Nanobody substitutions against a DUF2147 domain-containing protein from Hyphomicrobiales

Target sequence: MSNLLRTIASVGVAALCGLAPVASYAATAQSLGTYQTTDRKMDFALALCGNSGKELCVTLAAARGDADTPQTHQFIGKYVVDHAKPSGKNTWKGSMTVQGYTMNGTLTLKPGVNFVMHGCAYVVVCNDFTLIPALQ

Starting nanobody and first reference, numbered sequentially along the chain: QVQLVETGGGLVQAGGSLRLSCAASGNIFSIYSMGWFRQAPGKQRELVAAINTAGRTVYADSVKGRFTISRDNTKGSVYLQMNSLKPEDTAVYYCAAMKLEFPGGLITYWGRGTQVTVSS

All structures and outcomes here are computed predictions, and none has been confirmed by experiment.

Problem 1. The binder's Ser33, in CDR1, rests on target Val125, Arg56 grazes target Val124, and Ile28 and Thr53 make no lasting contact. What follows from Ile28→Val, Ser33→Thr, Thr53→Arg and Arg56→Asp? Solution. Expected binding is essentially unchanged, so the reference stays. Thr33 reaches both valines, while the other three positions remain peripheral, which may explain their tolerance.

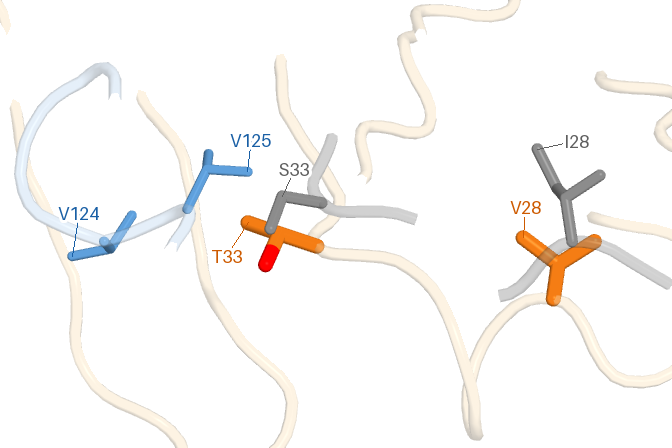
Ser33→Thr and Ile28→Val with target Val124 and Val125 (old side chains gray, new orange, target blue). These views use one predicted model apiece and draw its polar contacts as dashes; some don't hold up in repeat predictions, and the text doesn't count them.

Problem 2. In CDR3, Leu100 lies against target Met103, Gly119 and Cys120, and its backbone hydrogen-bonds to target Asn127. Binder Ala50, Glu101 and Ile107 make only glancing contacts. How does a mutant with Ala50→Trp, Leu100→Tyr, Glu101→Leu and Ile107→Gln fare? Solution. It is expected to be a weaker binder. Trp50 meets target Val124 and Val125, but the pose shifts, and binder Asn52 loses its hydrogen bond to the Val124 backbone. The added bulk may displace the nanobody.

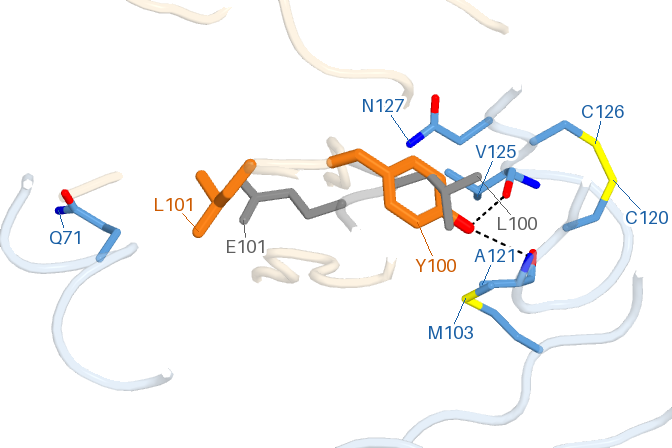
Leu100→Tyr and Glu101→Leu near target Gln71, Ala121 and Val125, with the old binder overlaid on the new pose.

Problem 3. Binder Leu106, in CDR3, covers target Tyr101, Ala121 and Tyr122, Ser33 meets target Val125, and Gly104 and Ile107 brush target Gln71. What do Ser33→Phe, Gly104→Leu, Leu106→Gly and Ile107→Val do? Solution. A far weaker binder is expected, with no reliable placement on the target. Crowding at 33 and lost packing at 106 are plausible but unseparated causes.

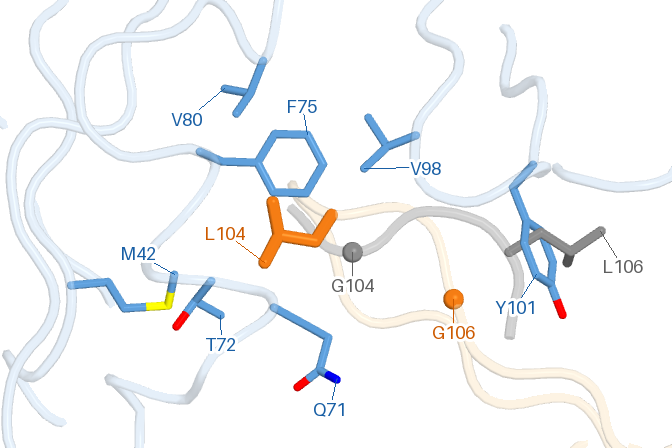
Gly104→Leu and Leu106→Gly with target Gln71, Thr72, Phe75 and Tyr101.

Problem 4. In CDR2, Asn52 touches target Val124 and bonds to its backbone. Binder Phe102 sits among target Phe44, Val80, Met117 and Phe129, and Gly104 skims target Gln71. What happens with Asn52→Leu, Phe102→Val and Gly104→Thr? Solution. This mutant is expected to bind much more weakly, and its position is uncertain. Leucine's side chain cannot hydrogen-bond, which may contribute.

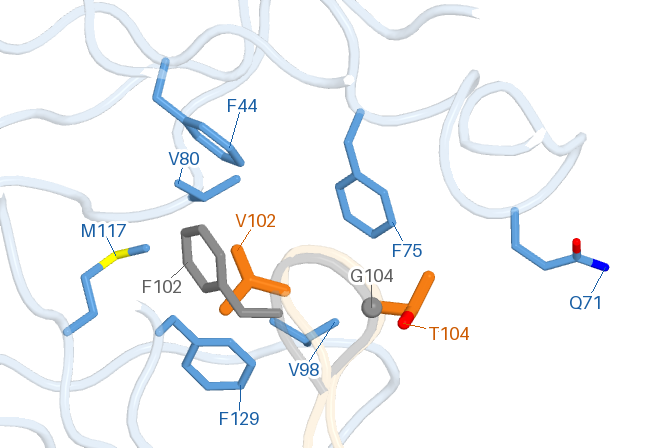
Phe102→Val and Gly104→Thr with target Phe44, Gln71, Met117 and Phe129.

Problem 5. Binder Ser33 contacts target Val125, which Lys99 only grazes; Leu100 lies on the target strands and Gly104 near target Gln71. How do Ser33→Gly, Lys99→Arg, Leu100→Tyr and Gly104→Thr compare? Solution. The expectation is a weaker binder. Tyr100 keeps the backbone bond and Thr104 meets target Gln71 and Thr72, but Gly33 loses Val125 and binder Leu106 leaves target Tyr101. The losses may outweigh the gains.

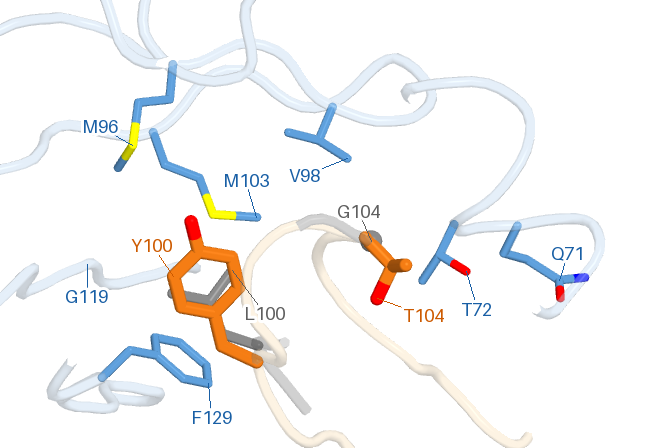
Leu100→Tyr and Gly104→Thr with target Gln71, Thr72, Met103 and Phe129.

Problem 6. Binder Met98 packs against target Tyr122 and Val125, Phe102 occupies the hydrophobic pocket by target Phe44, and Thr57 and Ile107 hardly touch the target. What about Thr57→Lys, Met98→Ile, Phe102→Met and Ile107→Leu? Solution. The mutant is expected to bind about as well as the reference, which stands. Ile98 keeps both partners, and Met102 meets target Val98 and Phe129. Both sites appear to accept other nonpolar side chains.

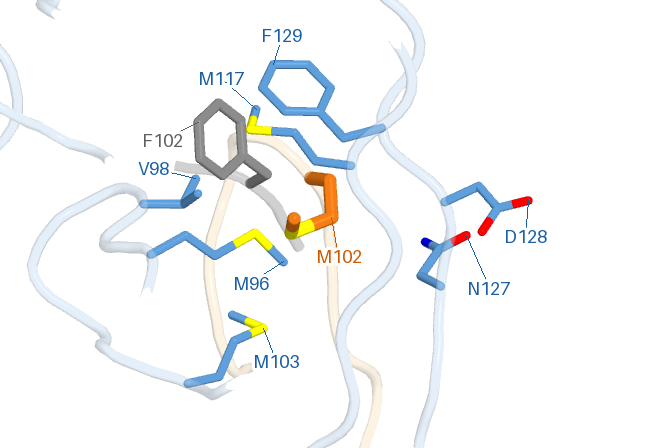
Phe102→Met near target Val98, Met117 and Phe129, with the old binder overlaid on the new pose.

Problem 7. Binder Leu106 spans target Tyr101, Ala121 and Tyr122. What does Leu106→Ile do alone? Solution. No real change in binding is expected, and leucine stays. Ile106 keeps only Tyr122, while binder Leu100 gains packing against target Asn127. An exact fit at 106 seems unnecessary.

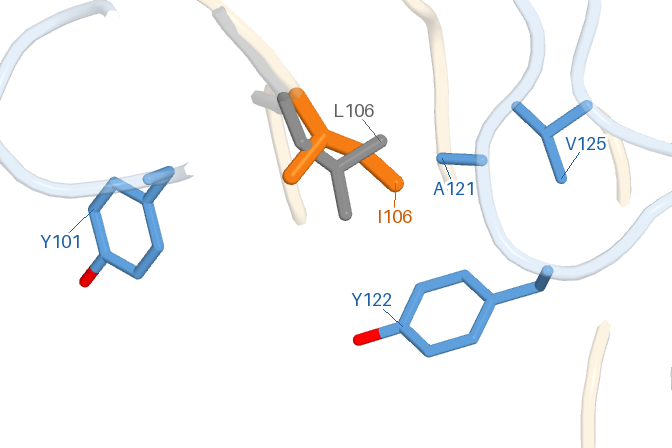
Leu106→Ile with target Tyr101, Ala121 and Tyr122.

Problem 8. Binder Val58, in CDR2, rests on target Val123 and Val124. Met98 and Leu106 share target Tyr122, and Lys99 skims target Val125. What comes of Val58→Tyr, Met98→Ile, Lys99→Tyr and Leu106→Trp? Solution. The result is expected to be a much weaker binder. Trp106 trades Tyr122 for target Thr102 and Met103, binder Asn52 stops packing against Val124, and Leu100 leaves target Gly119 and Cys120. The new rings may disturb their neighbours' fit.

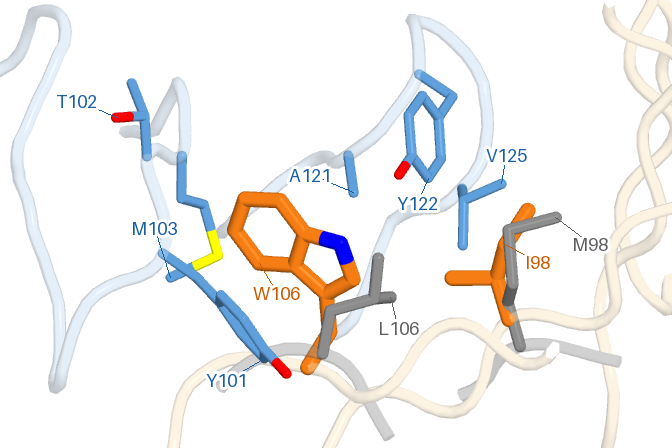
Leu106→Trp and Met98→Ile with target Tyr101, Met103 and Tyr122.

Problem 9. Binder Phe102 sits in the pocket and Leu106 beside target Tyr101, while Thr57 and Glu101 brush target Val124 and Phe129, respectively. How do Thr57→Asn, Glu101→Arg, Phe102→Val and Leu106→Ile fare? Solution. Weaker binding is expected. Val102 stays in the pocket but exchanges target Met117 for Met96. Since Ile106 alone is neutral, suspicion falls on the short valine or the charge reversal at 101.

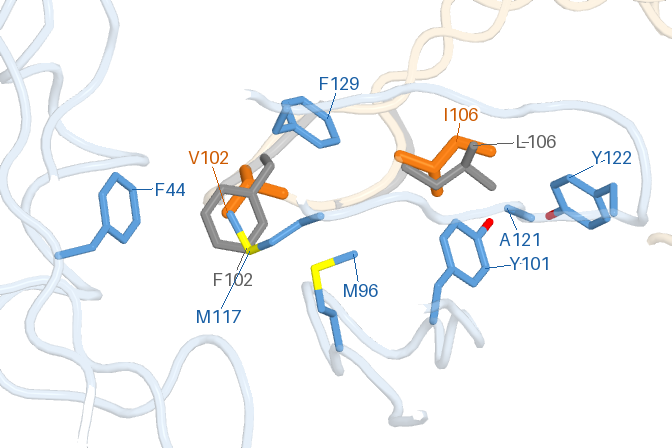
Phe102→Val and Leu106→Ile with target Phe44, Met96, Met117 and Tyr122.

Problem 10. Binder Phe102 contacts target Phe44, Val80, Met117 and Phe129. What does Phe102→Leu do alone? Solution. This mutant is expected to be a stronger binder and becomes the reference. Leu102 keeps all those partners except Val80. The contacts do not explain the gain, though leucine may fit more comfortably than a rigid ring.

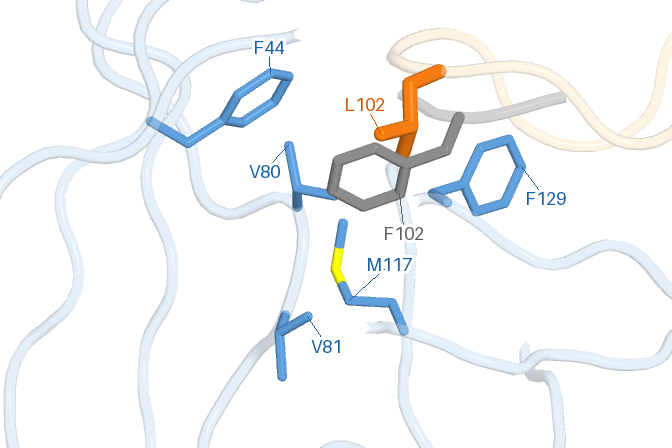
Phe102→Leu with target Phe44, Val80, Met117 and Phe129.

Problem 11. Binder Leu102 nestles against target Phe44, Met117 and Phe129. What follows from Leu102→Asp? Solution. A weaker binder is expected. Asp102 retains only Phe129, and binder Pro103 loses target Thr72. A carboxylate is probably costly to bury in this nonpolar pocket.

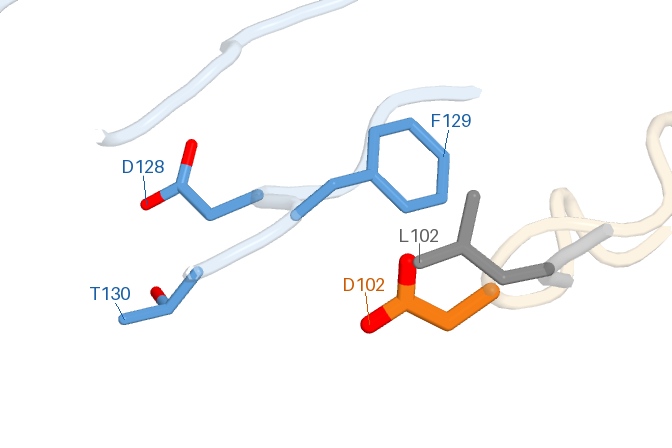
Leu102→Asp near target Asp128 and Phe129, with the old binder overlaid on the new pose.

Problem 12. Binder Ile31 has no stable contact, Val58 lies on target Val123 and Val124, and Pro103 now meets target Leu60, Thr72 and Phe75. What do Ile31→Lys, Val58→Asn and Pro103→Asp do? Solution. The mutant is expected to bind more strongly, and all three substitutions enter the reference. Asn58 keeps both valines and adds a hydrogen bond to the target's Tyr122 backbone. That is a plausible source of the gain, since Lys31 makes no steady contact and Asp103 only glancing ones.

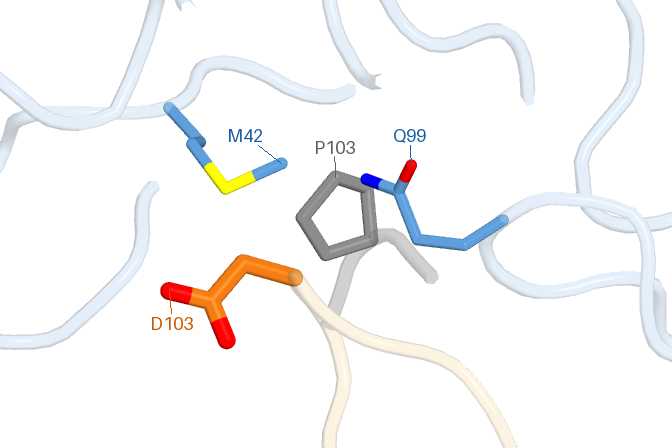
Pro103→Asp near target Met42 and Gln99, with the old binder overlaid on the new pose.

Problem 13. Binder Ser33 touches target Val125, and Thr53 has no lasting partner. Asp103 grazes target Met42, Thr72 and Gln99, and Gly105 skims target Val98, Gln99 and Tyr101. What about Ser33→Ala, Thr53→Ser, Asp103→Pro and Gly105→Trp? Solution. A stronger binder is expected, and this mutant becomes the reference. Trp105 bonds to the target's Val80 backbone and packs against Val80, Met103, Met117 and Phe129. Pro103 regains target Leu60, Thr72 and Phe75, and Ala33 keeps Val125. Fuller coverage of the hydrophobic surface probably helps, though no substitution is isolated.

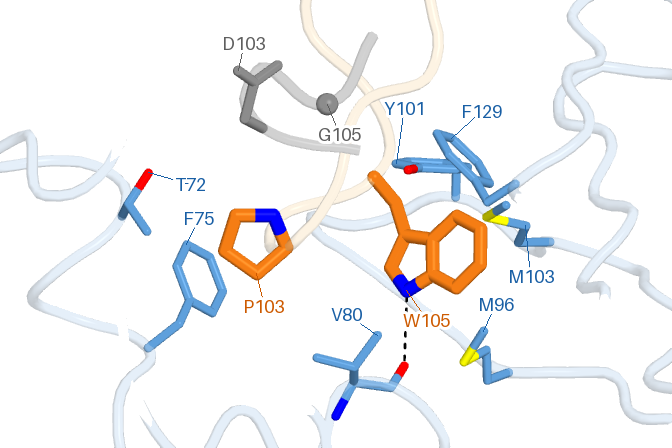
Gly105→Trp and Asp103→Pro with target Thr72, Phe75, Val80, Met103 and Phe129.

Problem 14. Binder Asn52 and Asn58 bond to the target backbone at Val124 and Tyr122, Arg56 leans on Val124, and Glu101 brushes target Phe129. What happens with Asn52→Tyr, Arg56→Glu, Asn58→Gln and Glu101→Asn? Solution. Binding is expected to be far weaker, and no dependable binding position emerges. Longer side chains at 52 and 58 may be unable to reproduce the asparagines' bonds.

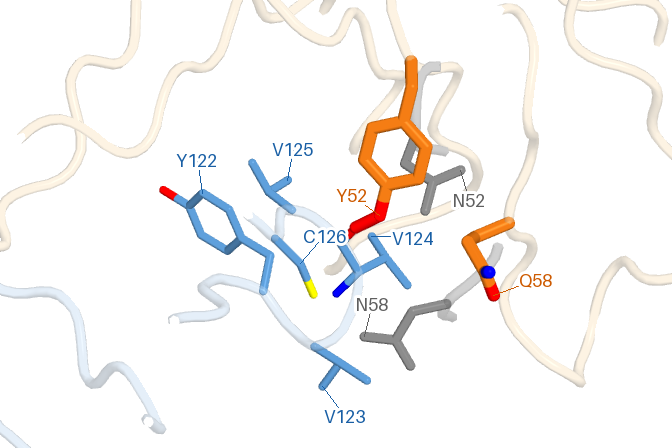
Asn52→Tyr and Asn58→Gln with target Tyr122, Val123 and Val124.

Problem 15. Binder Asn52, Asn58 and Trp105 each bond to the target backbone, and Leu102 adjoins target Phe44. How do Asn52→Leu, Asn58→Trp, Leu102→Phe and Trp105→Met fare? Solution. They are expected to give a much weaker binder. All three bonds disappear, Leu52 scarcely reaches target Val124, and Met105 moves toward target Thr72 and Phe75. Nonpolar contact apparently cannot replace those bonds, and reverting 102 may add to the loss.

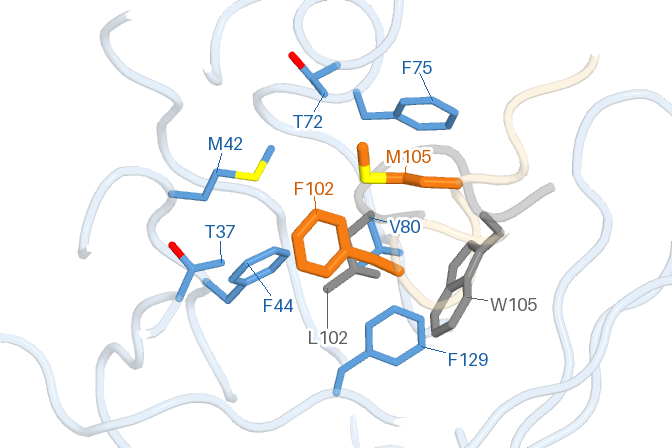
Trp105→Met and Leu102→Phe with target Phe44, Thr72, Phe75 and Val80.

Problem 16. Binder Ala33 sits against target Val125. What does Ala33→Met do? Solution. Expect a weaker binder. Met33 gains no new partner, and binder Leu100 loses target Gly119. Space here seems limited, consistent with the tolerated threonine and the much weaker prediction for the phenylalanine-containing mutant.

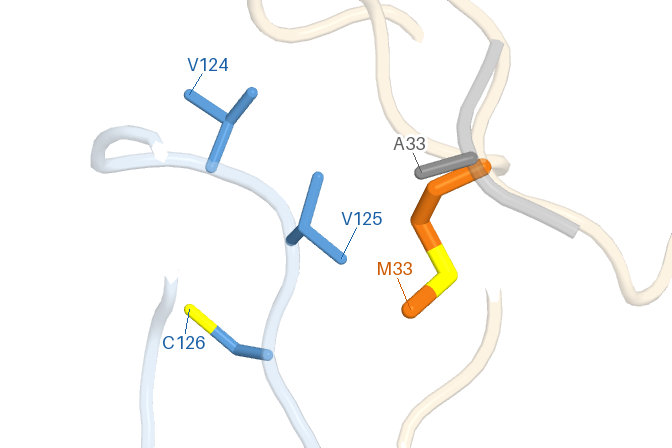
Ala33→Met with target Val124, Val125 and Cys126.

Problem 17. Binder Pro103 contacts target Leu60, Thr72 and Phe75. What follows from Pro103→Val? Solution. This mutant is expected to be a weaker binder. Val103 swaps Leu60 for target Phe44, and the loop gains backbone bonds to target Gln99. However, binder Trp105 loses its hydrogen bond, and Leu100 leaves target Met103 and Phe129. Proline may hold the loop in a shape that suits these neighbours, although the earlier Asp103 mutant, which lacks Trp105, improves without it.

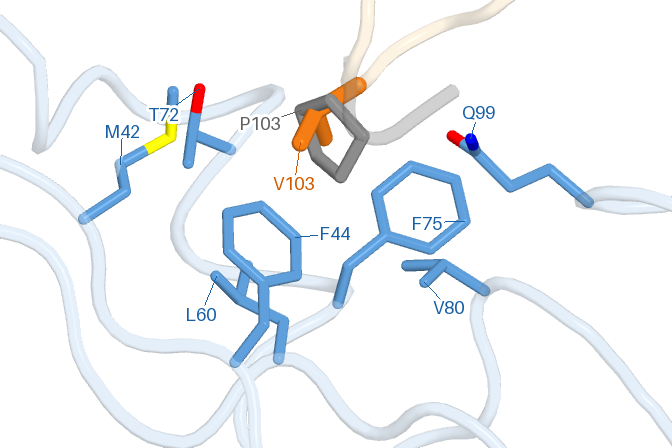
Pro103→Val with target Phe44, Leu60, Thr72, Phe75 and Gln99.

The best design is mutant 13, which carries Ile31→Lys, Ser33→Ala, Thr53→Ser, Val58→Asn, Phe102→Leu and Gly105→Trp. Its interface is confidently modelled, and it is expected to be a far stronger binder than the start.

Final sequence: QVQLVETGGGLVQAGGSLRLSCAASGNIFSKYAMGWFRQAPGKQRELVAAINSAGRTNYADSVKGRFTISRDNTKGSVYLQMNSLKPEDTAVYYCAAMKLELPGWLITYWGRGTQVTVSS

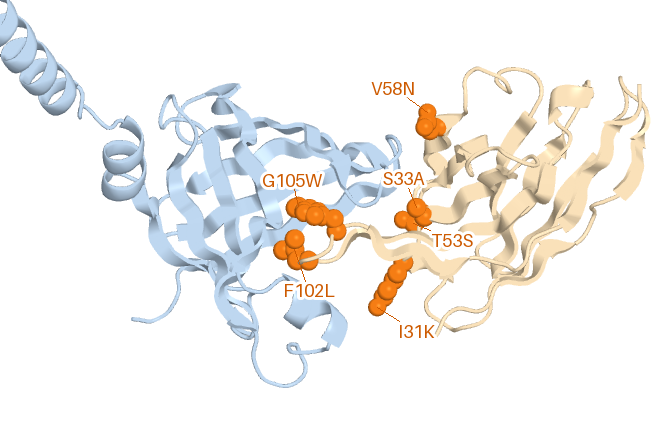
The final complex, with the target pale blue, the binder pale orange and side chains that differ from the start as orange spheres.

The predictions favor a nonpolar CDR3 on the target's hydrophobic surface. This means Leu100 along the strands, Leu102 against target Phe44, Met117 and Phe129, Pro103 by target Thr72 and Phe75, and Trp105 both packing against and bonding to target Val80. At the target's Tyr122 to Val125 segment, they favor asparagines at binder 52 and 58 for backbone hydrogen bonds, and a small residue such as alanine at 33. Framework Phe37 and Leu47 join binder Met98 around Tyr122, and medium aliphatic side chains appear to suffice at 98 and 106.

Single substitutions argue against aspartate at 102, methionine at 33 and valine at 103. With less certainty, combined substitutions argue against replacing Asn52, putting tyrosine at 100 or putting aromatic rings at 58.